Client: The target is a SnoaL-like polyketide cyclase from Chitinophaga: MTTQEKNKIIVRKFNEEFLMNGDLEVFETVVDKDFINYNFPASEDTRTITRDFIYTLHKAITNRKLTIIDMLTEGDKVVTFKTIEGTLSAPFMNATVIGSKITLKIIDIVQLRDEKYIGHWSVREVII

The starting nanobody is: EVQLVESGGGLVQAGGSLRLSCVASGITIDKSILAWYRQPPGNERDWVATIAGDEAYYADSVKGRFTVSRDNAKNTLYLQMNSLEPEDTATYYCWDENRVIWGQGTLVTVSS

Folding the sequences together gives this model.
Amino acid sequence: MTTQEKNKIIVRKFNEEFLMNGDLEVFETVVDKDFINYNFPASEDTRTITRDFIYTLHKAITNRKLTIIDMLTEGDKVVTFKTIEGTLSAPFMNATVIGSKITLKIIDIVQLRDEKYIGHWSVREVII
Amino acid sequence: EVQLVESGGGLVQAGGSLRLSCVASGITIDKSILAWYRQPPGNERDWVATIAGDEAYYADSVKGRFTVSRDNAKNTLYLQMNSLEPEDTATYYCWDENRVIWGQGTLVTVSS
């Protein structure tokens, strides 16, 4: 099994077990202590910010369903194109109609080293 | 550096009122999406209220009893809590969605 094939398996596990189900053991195991989420200022503890952002996503969007549309690799990076659908249970980004259906359309890039996340970039679109 | 600091918690009897404050430093709150969450003893944090621009949003359990507001000149978020019930007992946290930052919390205990 190639490193790129292993990295795809790790990213799928992270999406299914932590992103969707909030398994903190998976977060602590997969996300390196030196991890940087480049969506946030470099002066911040972006590892903790990533954990806390997902926590509030879980509170805001309930009955979640993940669809991985595609997953690509280049070098040490995995690119994932995915949607998360659910019910809006608290305001999130610019979605405010509680009880409505919400879809997050996401493309992210994860950089891995030694089977751990060391970097992350994403773009997200909220579809109401 | 960047901090949110809650205050105003304490012990209050059922039917009473309390006003919580959340003072921001190192950031300006005037364009932030700000929220209150609460964590009852032994439970997870639950959403309470959000203010975005001039619009306020509330969880069903607090509608009509709680009011969220902000004072941009004081860089402060408020939660006015009226008609308090024992079920409102929790640690209350303020949250800045734009910066993804929590305050450290203030404890509210409502006795029957």

Consultant: Every structure and outcome here reflects a computer prediction, not a laboratory measurement.

Client: Numbering each chain sequentially, what do the binder mutations I33T, E97F and R99I do? Glu97 hydrogen-bonds to the backbone of target Met93, which Ile33 grazes, and Arg99 brushes target Ile49.

Consultant: The variant ranks far worse and has no reliable placement. Phenylalanine's side chain cannot make that hydrogen bond, but any of these mutations could be responsible.

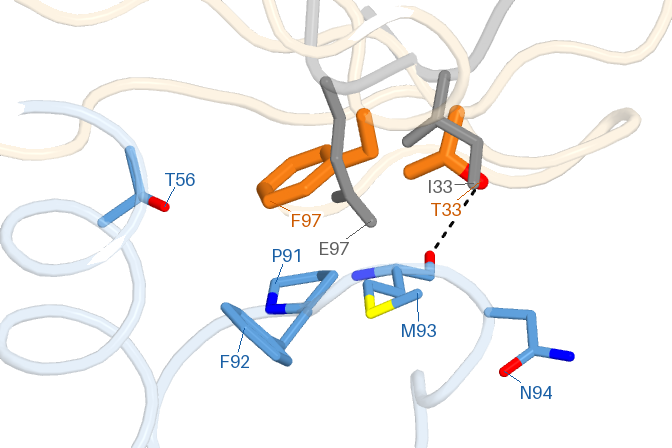
E97F and I33T near target Pro91 to Asn94, with old side chains gray, new ones orange and target residues blue. In every panel, a dashed line is a polar contact in that particular model; the description keeps to bonds found in a majority of the models.

Client: What about E97F with I33Q and D30S? Binder Asp30, in CDR1, has no lasting contact.

Consultant: Predicted binding is sharply reduced, and no dependable pose emerges. The bulky Phe97 is a shared suspect, though position 33 also changes both times.

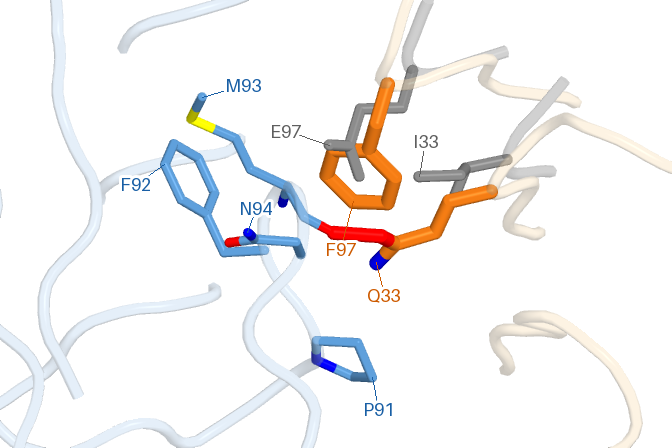
E97F and I33Q beside target Pro91 to Asn94.

Client: And I33P, Y57G and R99P? Tyr57, in CDR2, rests against target Pro91 and Thr96.

Consultant: This scores far below the parent, with the docking uncertain. Glycine removes a ring suited to packing against proline, and the new prolines may distort the binder's loops.

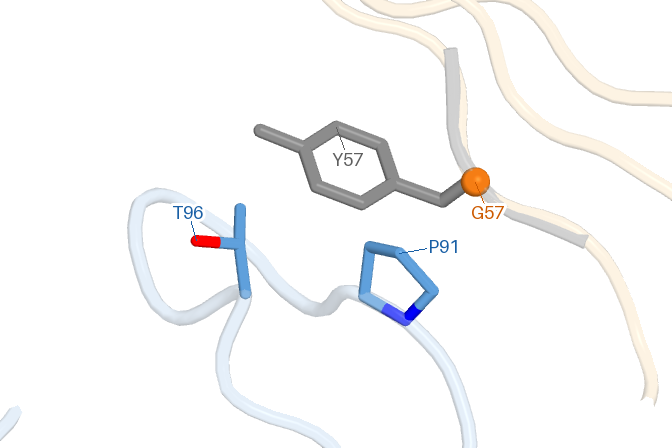
Y57G on the parent's pose, with target Pro91 and Thr96.

Client: How do Y57D, W95H and R99K fare? Trp95, in CDR3, lies against Asp52 and Thr56 on a target helix.

Consultant: By the model, the variant is much less likely to bind, and its contacts are unresolved. Smaller, more polar replacements for both aromatics plausibly cover less target surface.

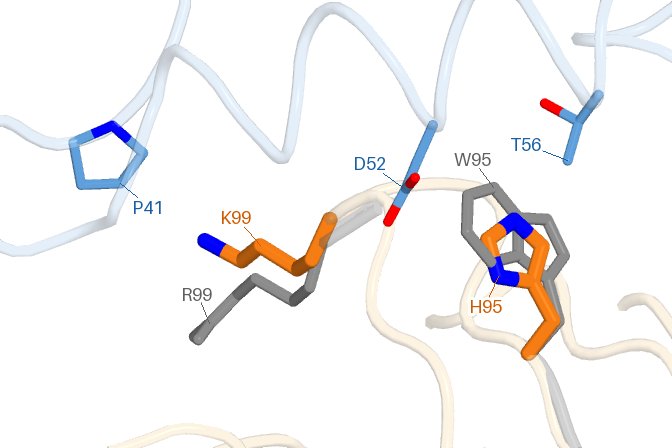
R99K and W95H on the parent's pose, with target Pro41, Asp52 and Thr56.

Client: Suppose those aromatics change through Y57S and W95F, alongside I33R.

Consultant: That ranks worse, again without a trustworthy pose. The drop is milder, perhaps because phenylalanine preserves some of tryptophan's hydrophobic face.

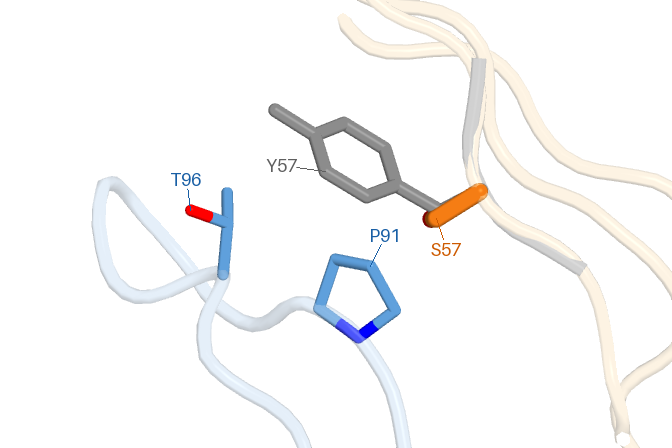
Y57S on the parent's pose, with target Pro91 and Thr96.

Client: What of K31N, I33Q and A52L? Of the old residues, only Ile33 reaches the target, lightly at Met93.

Consultant: Predicted binding is greatly improved, and this becomes the parent. Gln33 hydrogen-bonds to the backbone of target Pro91, Leu52 skims target Asn94 and Thr96, and binder Asn31 stays free. Binder Trp102 loses its packing against target Thr56. A glutamine amide suits an exposed loop backbone and may explain the gain, although I33Q does not rescue the earlier variant with D30S and E97F.

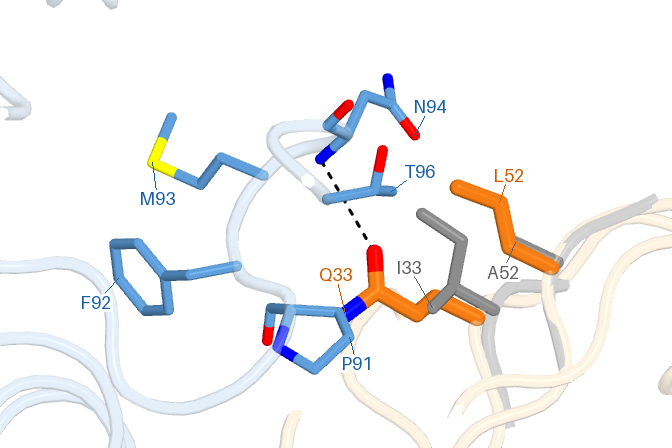
I33Q and A52L beside target Pro91, Met93, Asn94 and Thr96.

Client: From there, what about T50L, Y57H and R99G? Thr50, like Tyr57, contacts target Pro91, while Arg99 now forms a salt bridge with target Glu44.

Consultant: The result is far inferior by the score and cannot be placed reliably. Leucine may crowd target Pro91, and glycine forfeits the charge pair.

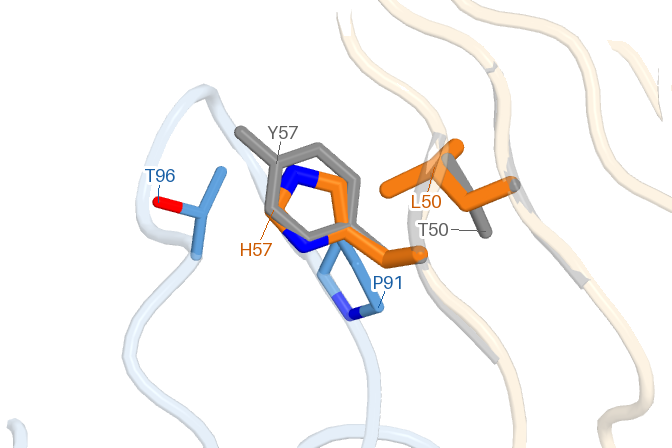
Y57H and T50L on the parent's pose, with target Pro91 and Thr96.

Client: And Q33N, W95Q and E97I? Gln33 bonds to target Pro91, Trp95 meets target Thr56, and Glu97 leans on target Phe92 while bonding to Met93.

Consultant: It scores far below the parent, with no settled pose. Asparagine may be too short to reach the target backbone, and glutamine lacks tryptophan's broad ring.

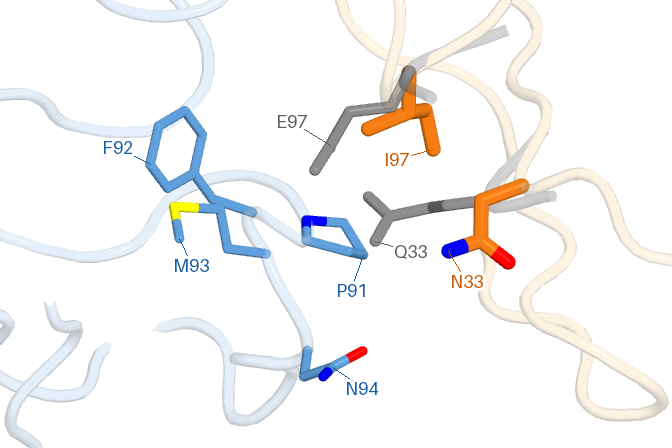
E97I and Q33N beside target Pro91 to Asn94.

Client: What if Q33H, T50V and L52T alter the residues facing target Pro91, Asn94 and Thr96?

Consultant: The variant ranks far worse. His33 packs against target Met93 and bonds to its backbone instead, Val50 still meets target Pro91, and binder Thr52 disengages. Binder Trp47 gains a bond to target Ser89's backbone, but binder Tyr37 and Arg45 lose contacts with target Lys59. The interface seems to shift unfavorably despite its new hydrogen bonds.

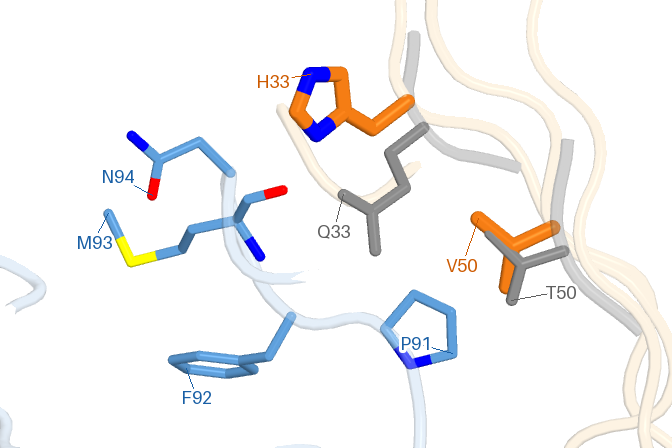
Q33H and T50V beside target Pro91 to Asn94.

Client: How about Y57I, E97I and R99I? The old residues' target partners include Pro91, Met93 and Glu44, respectively.

Consultant: Predicted binding is greatly reduced, leaving the contacts uncertain. Isoleucine offers neither a flat ring nor a charge, and its hydrophobicity apparently does not compensate.

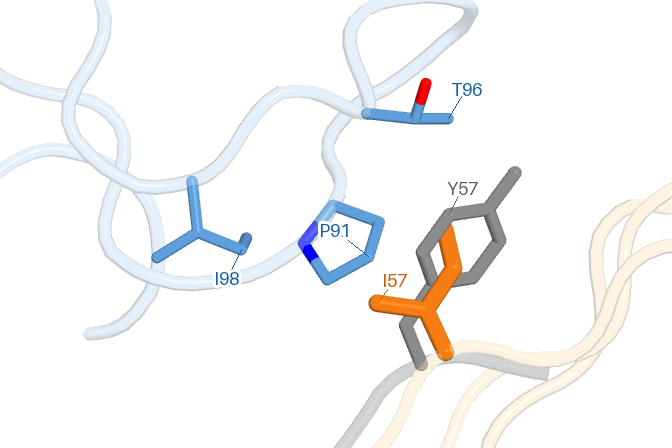
Y57I beside target Pro91, Thr96 and Ile98.

Client: And E97I, R99W and V100L, all in CDR3? Val100 nestles among target Phe40, Ile49, Asp52 and Phe53.

Consultant: The model finds this much less likely to bind and gives no firm placement. That largely hydrophobic patch may fit valine better than leucine, though the other mutations cloud the inference.

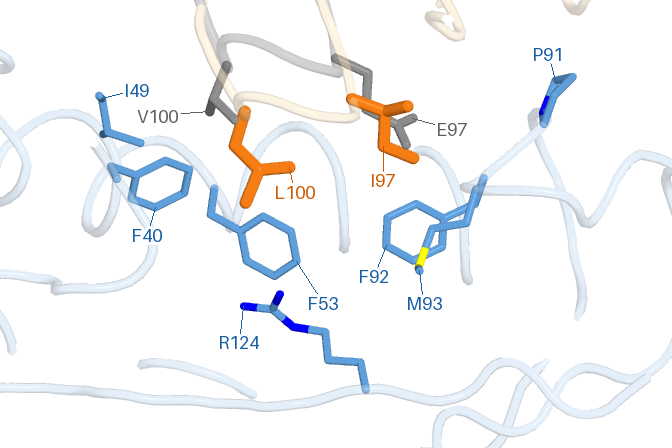
V100L and E97I with target Phe40, Ile49, Phe53, Phe92 and Met93.

Client: What do L52I, Y57R and E97V do? The old residues all touch the target loop spanning Pro91 to Thr96.

Consultant: They score far below the parent, without a credible pose. Flexible, charged arginine may be a poor substitute for a ring against target Pro91.

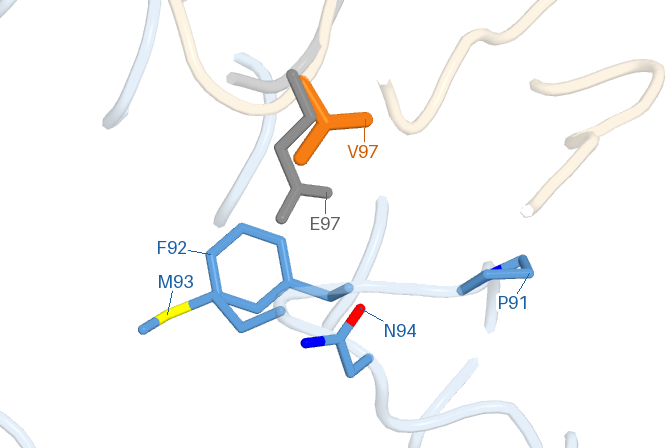
E97V on the parent's pose, with target Pro91 to Asn94.

Client: Consider L52E and Y57S, facing that loop, with V100P at the hydrophobic patch.

Consultant: By the score it is far inferior, and its position is unclear. Both loop-facing residues lose hydrophobic surface, and proline may bend CDR3 away.

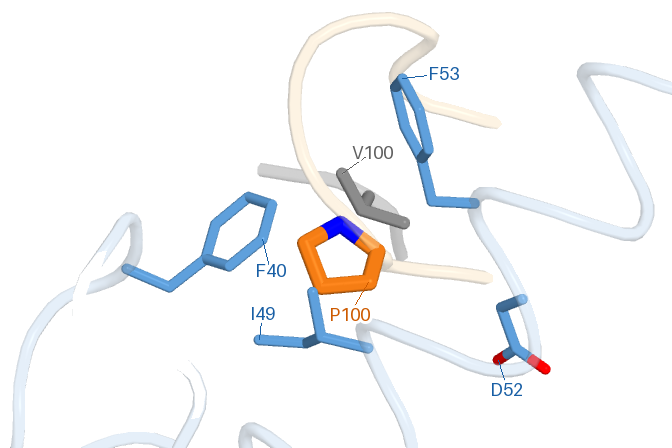
V100P on the parent's pose, with target Phe40, Ile49, Asp52 and Phe53.

Client: And L52A, Y57R and V100I at the same sites?

Consultant: This also ranks far worse, with unresolved contacts. Isoleucine is only slightly larger than valine, so losing binder Tyr57 and Leu52 could matter more.

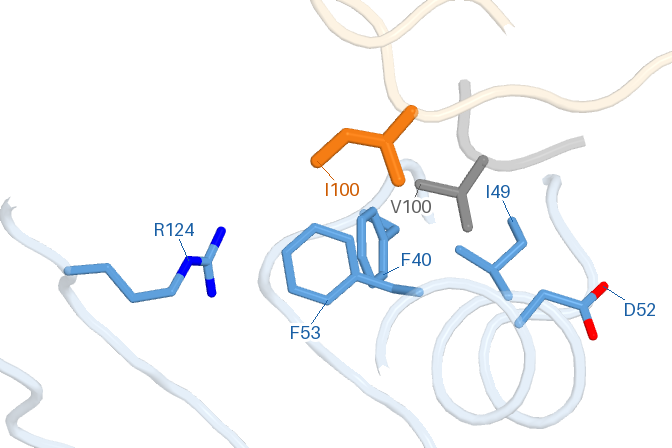
V100I among target Phe40, Ile49, Asp52 and Phe53.

Client: What happens with T50A, E97I and V100A? Thr50 meets target Pro91, Glu97 touches target Phe92 and Met93, and Val100 occupies the hydrophobic patch.

Consultant: The variant is far less likely to bind, by the model, and its docking is uncertain. The two alanines may be too small to preserve the packing, and branched isoleucine may sit poorly beside the target loop.

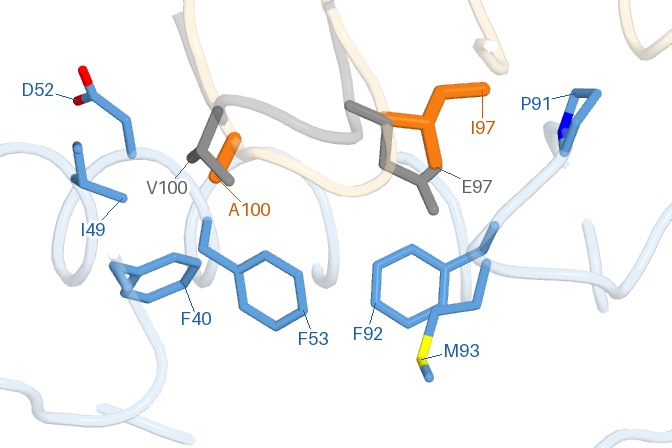
V100A and E97I with target Phe40, Ile49, Asp52, Phe53 and Pro91 to Met93.

Client: What about Y57E, W95Y and E97D? Tyr57 and Glu97 hold the target loop, and Trp95 the target helix.

Consultant: Predicted binding is heavily reduced, and the nanobody docks differently. Asp97 makes a salt bridge and a backbone hydrogen bond with target Lys8, which Tyr95 grazes, while binder Glu57 has no stable partner. Weaker packing at the original site may explain the move.

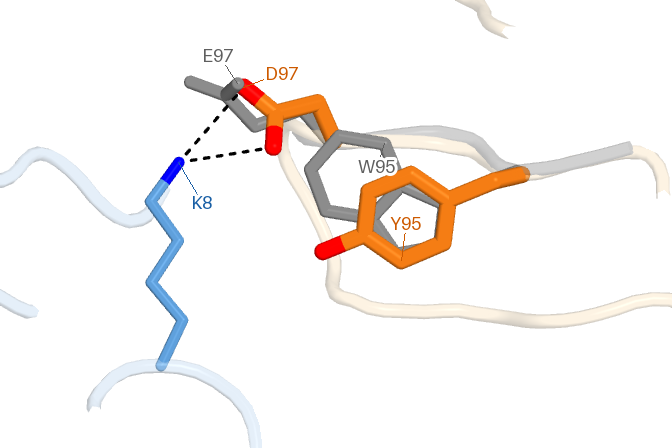
E97D and W95Y near target Lys8, with the parent laid onto the variant's pose.

Client: How do T28S, G53N and E97A fare? Binder Thr28 and Gly53 make no lasting contact, while Glu97 engages target Phe92 and Met93.

Consultant: The variant scores above the parent and replaces it. None of the new residues touches the target consistently. Binder Asp46 gains a salt bridge to target Lys59 as binder Arg45 loses its bond there. Binder Trp102 trades target Tyr55 for Thr56, and binder Trp47 leaves target Ile98. Glu97's hydrogen bond is thus dispensable here. Small alanine may let the framework settle, but the contacts do not show which mutation helps.

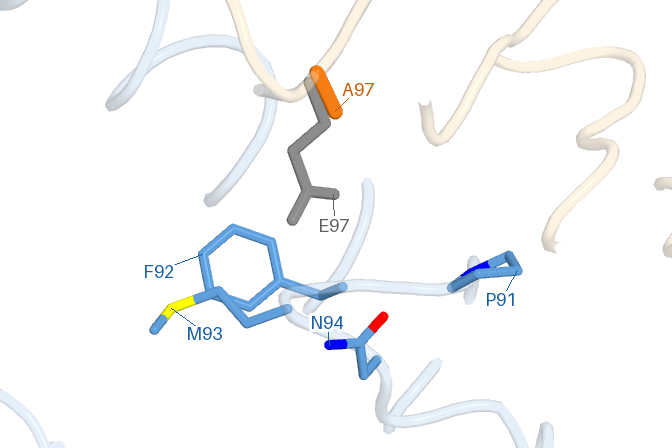
E97A beside target Pro91 to Asn94.

Client: And T50G, L52F and R99Q? Thr50 sits against target Pro91, Leu52 skims target Asn94 and Thr96, and Arg99 brushes target Ile49.

Consultant: It ranks far worse. Phe52 packs against target Pro91, but binder Gly50 and Gln99 lose contact, and Gln33 no longer bonds to the target backbone. The larger ring and the gap left by glycine may reseat the target loop.

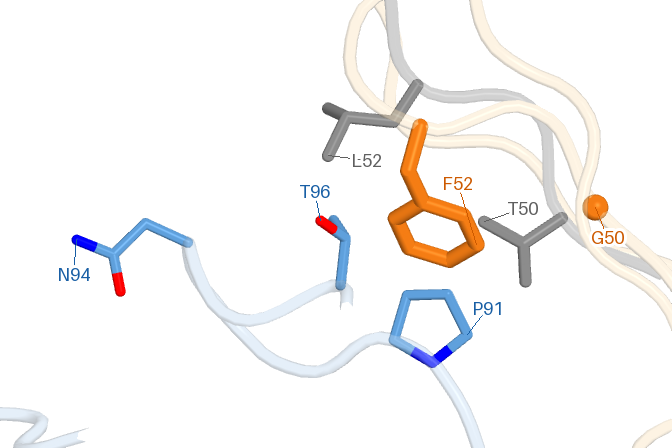
L52F and T50G beside target Pro91, Asn94 and Thr96.

Client: Which design is best overall?

Consultant: The one carrying T28S, K31N, I33Q, A52L, G53N and E97A ranks far better than the start, with a confidently predicted interface: EVQLVESGGGLVQAGGSLRLSCVASGISIDNSQLAWYRQPPGNERDWVATILNDEAYYADSVKGRFTVSRDNAKNTLYLQMNSLEPEDTATYYCWDANRVIWGQGTLVTVSS

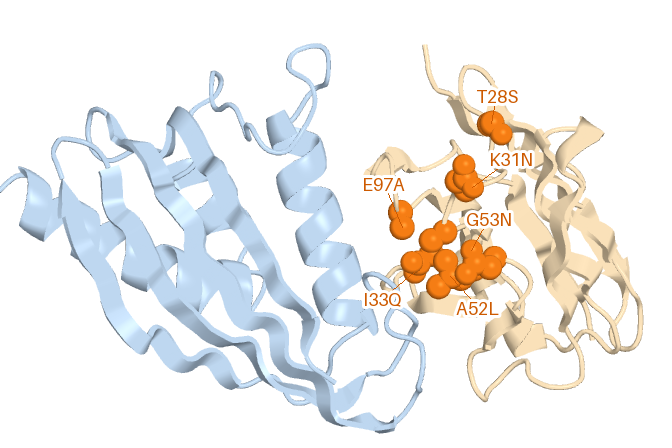
The final complex, with the target pale blue, the binder pale orange and mutated side chains as orange spheres.

Client: What does this target want from a binder?

Consultant: The predictions favor gripping both its loop and its helix. At the loop, they favor binder Gln33's amide bonding to target Pro91's backbone, with compact Thr50 and aromatic Trp47 and Tyr57 around that proline and Leu52 nearby. At the helix, they favor binder Val100 in the hydrophobic patch and the broad rings of binder Trp95 and Trp102 over target Asp52 and Thr56. In the binder's framework, Arg45 holds target Tyr55, while Tyr37 and acidic Glu44 and Asp46 surround target Lys59.

They disfavor variants that replace binder Thr50, Tyr57, Trp95 or Val100, or put bulky or branched hydrophobic residues at 97, where alanine is accepted. Since the mutations always come in groups, each preference remains an inference.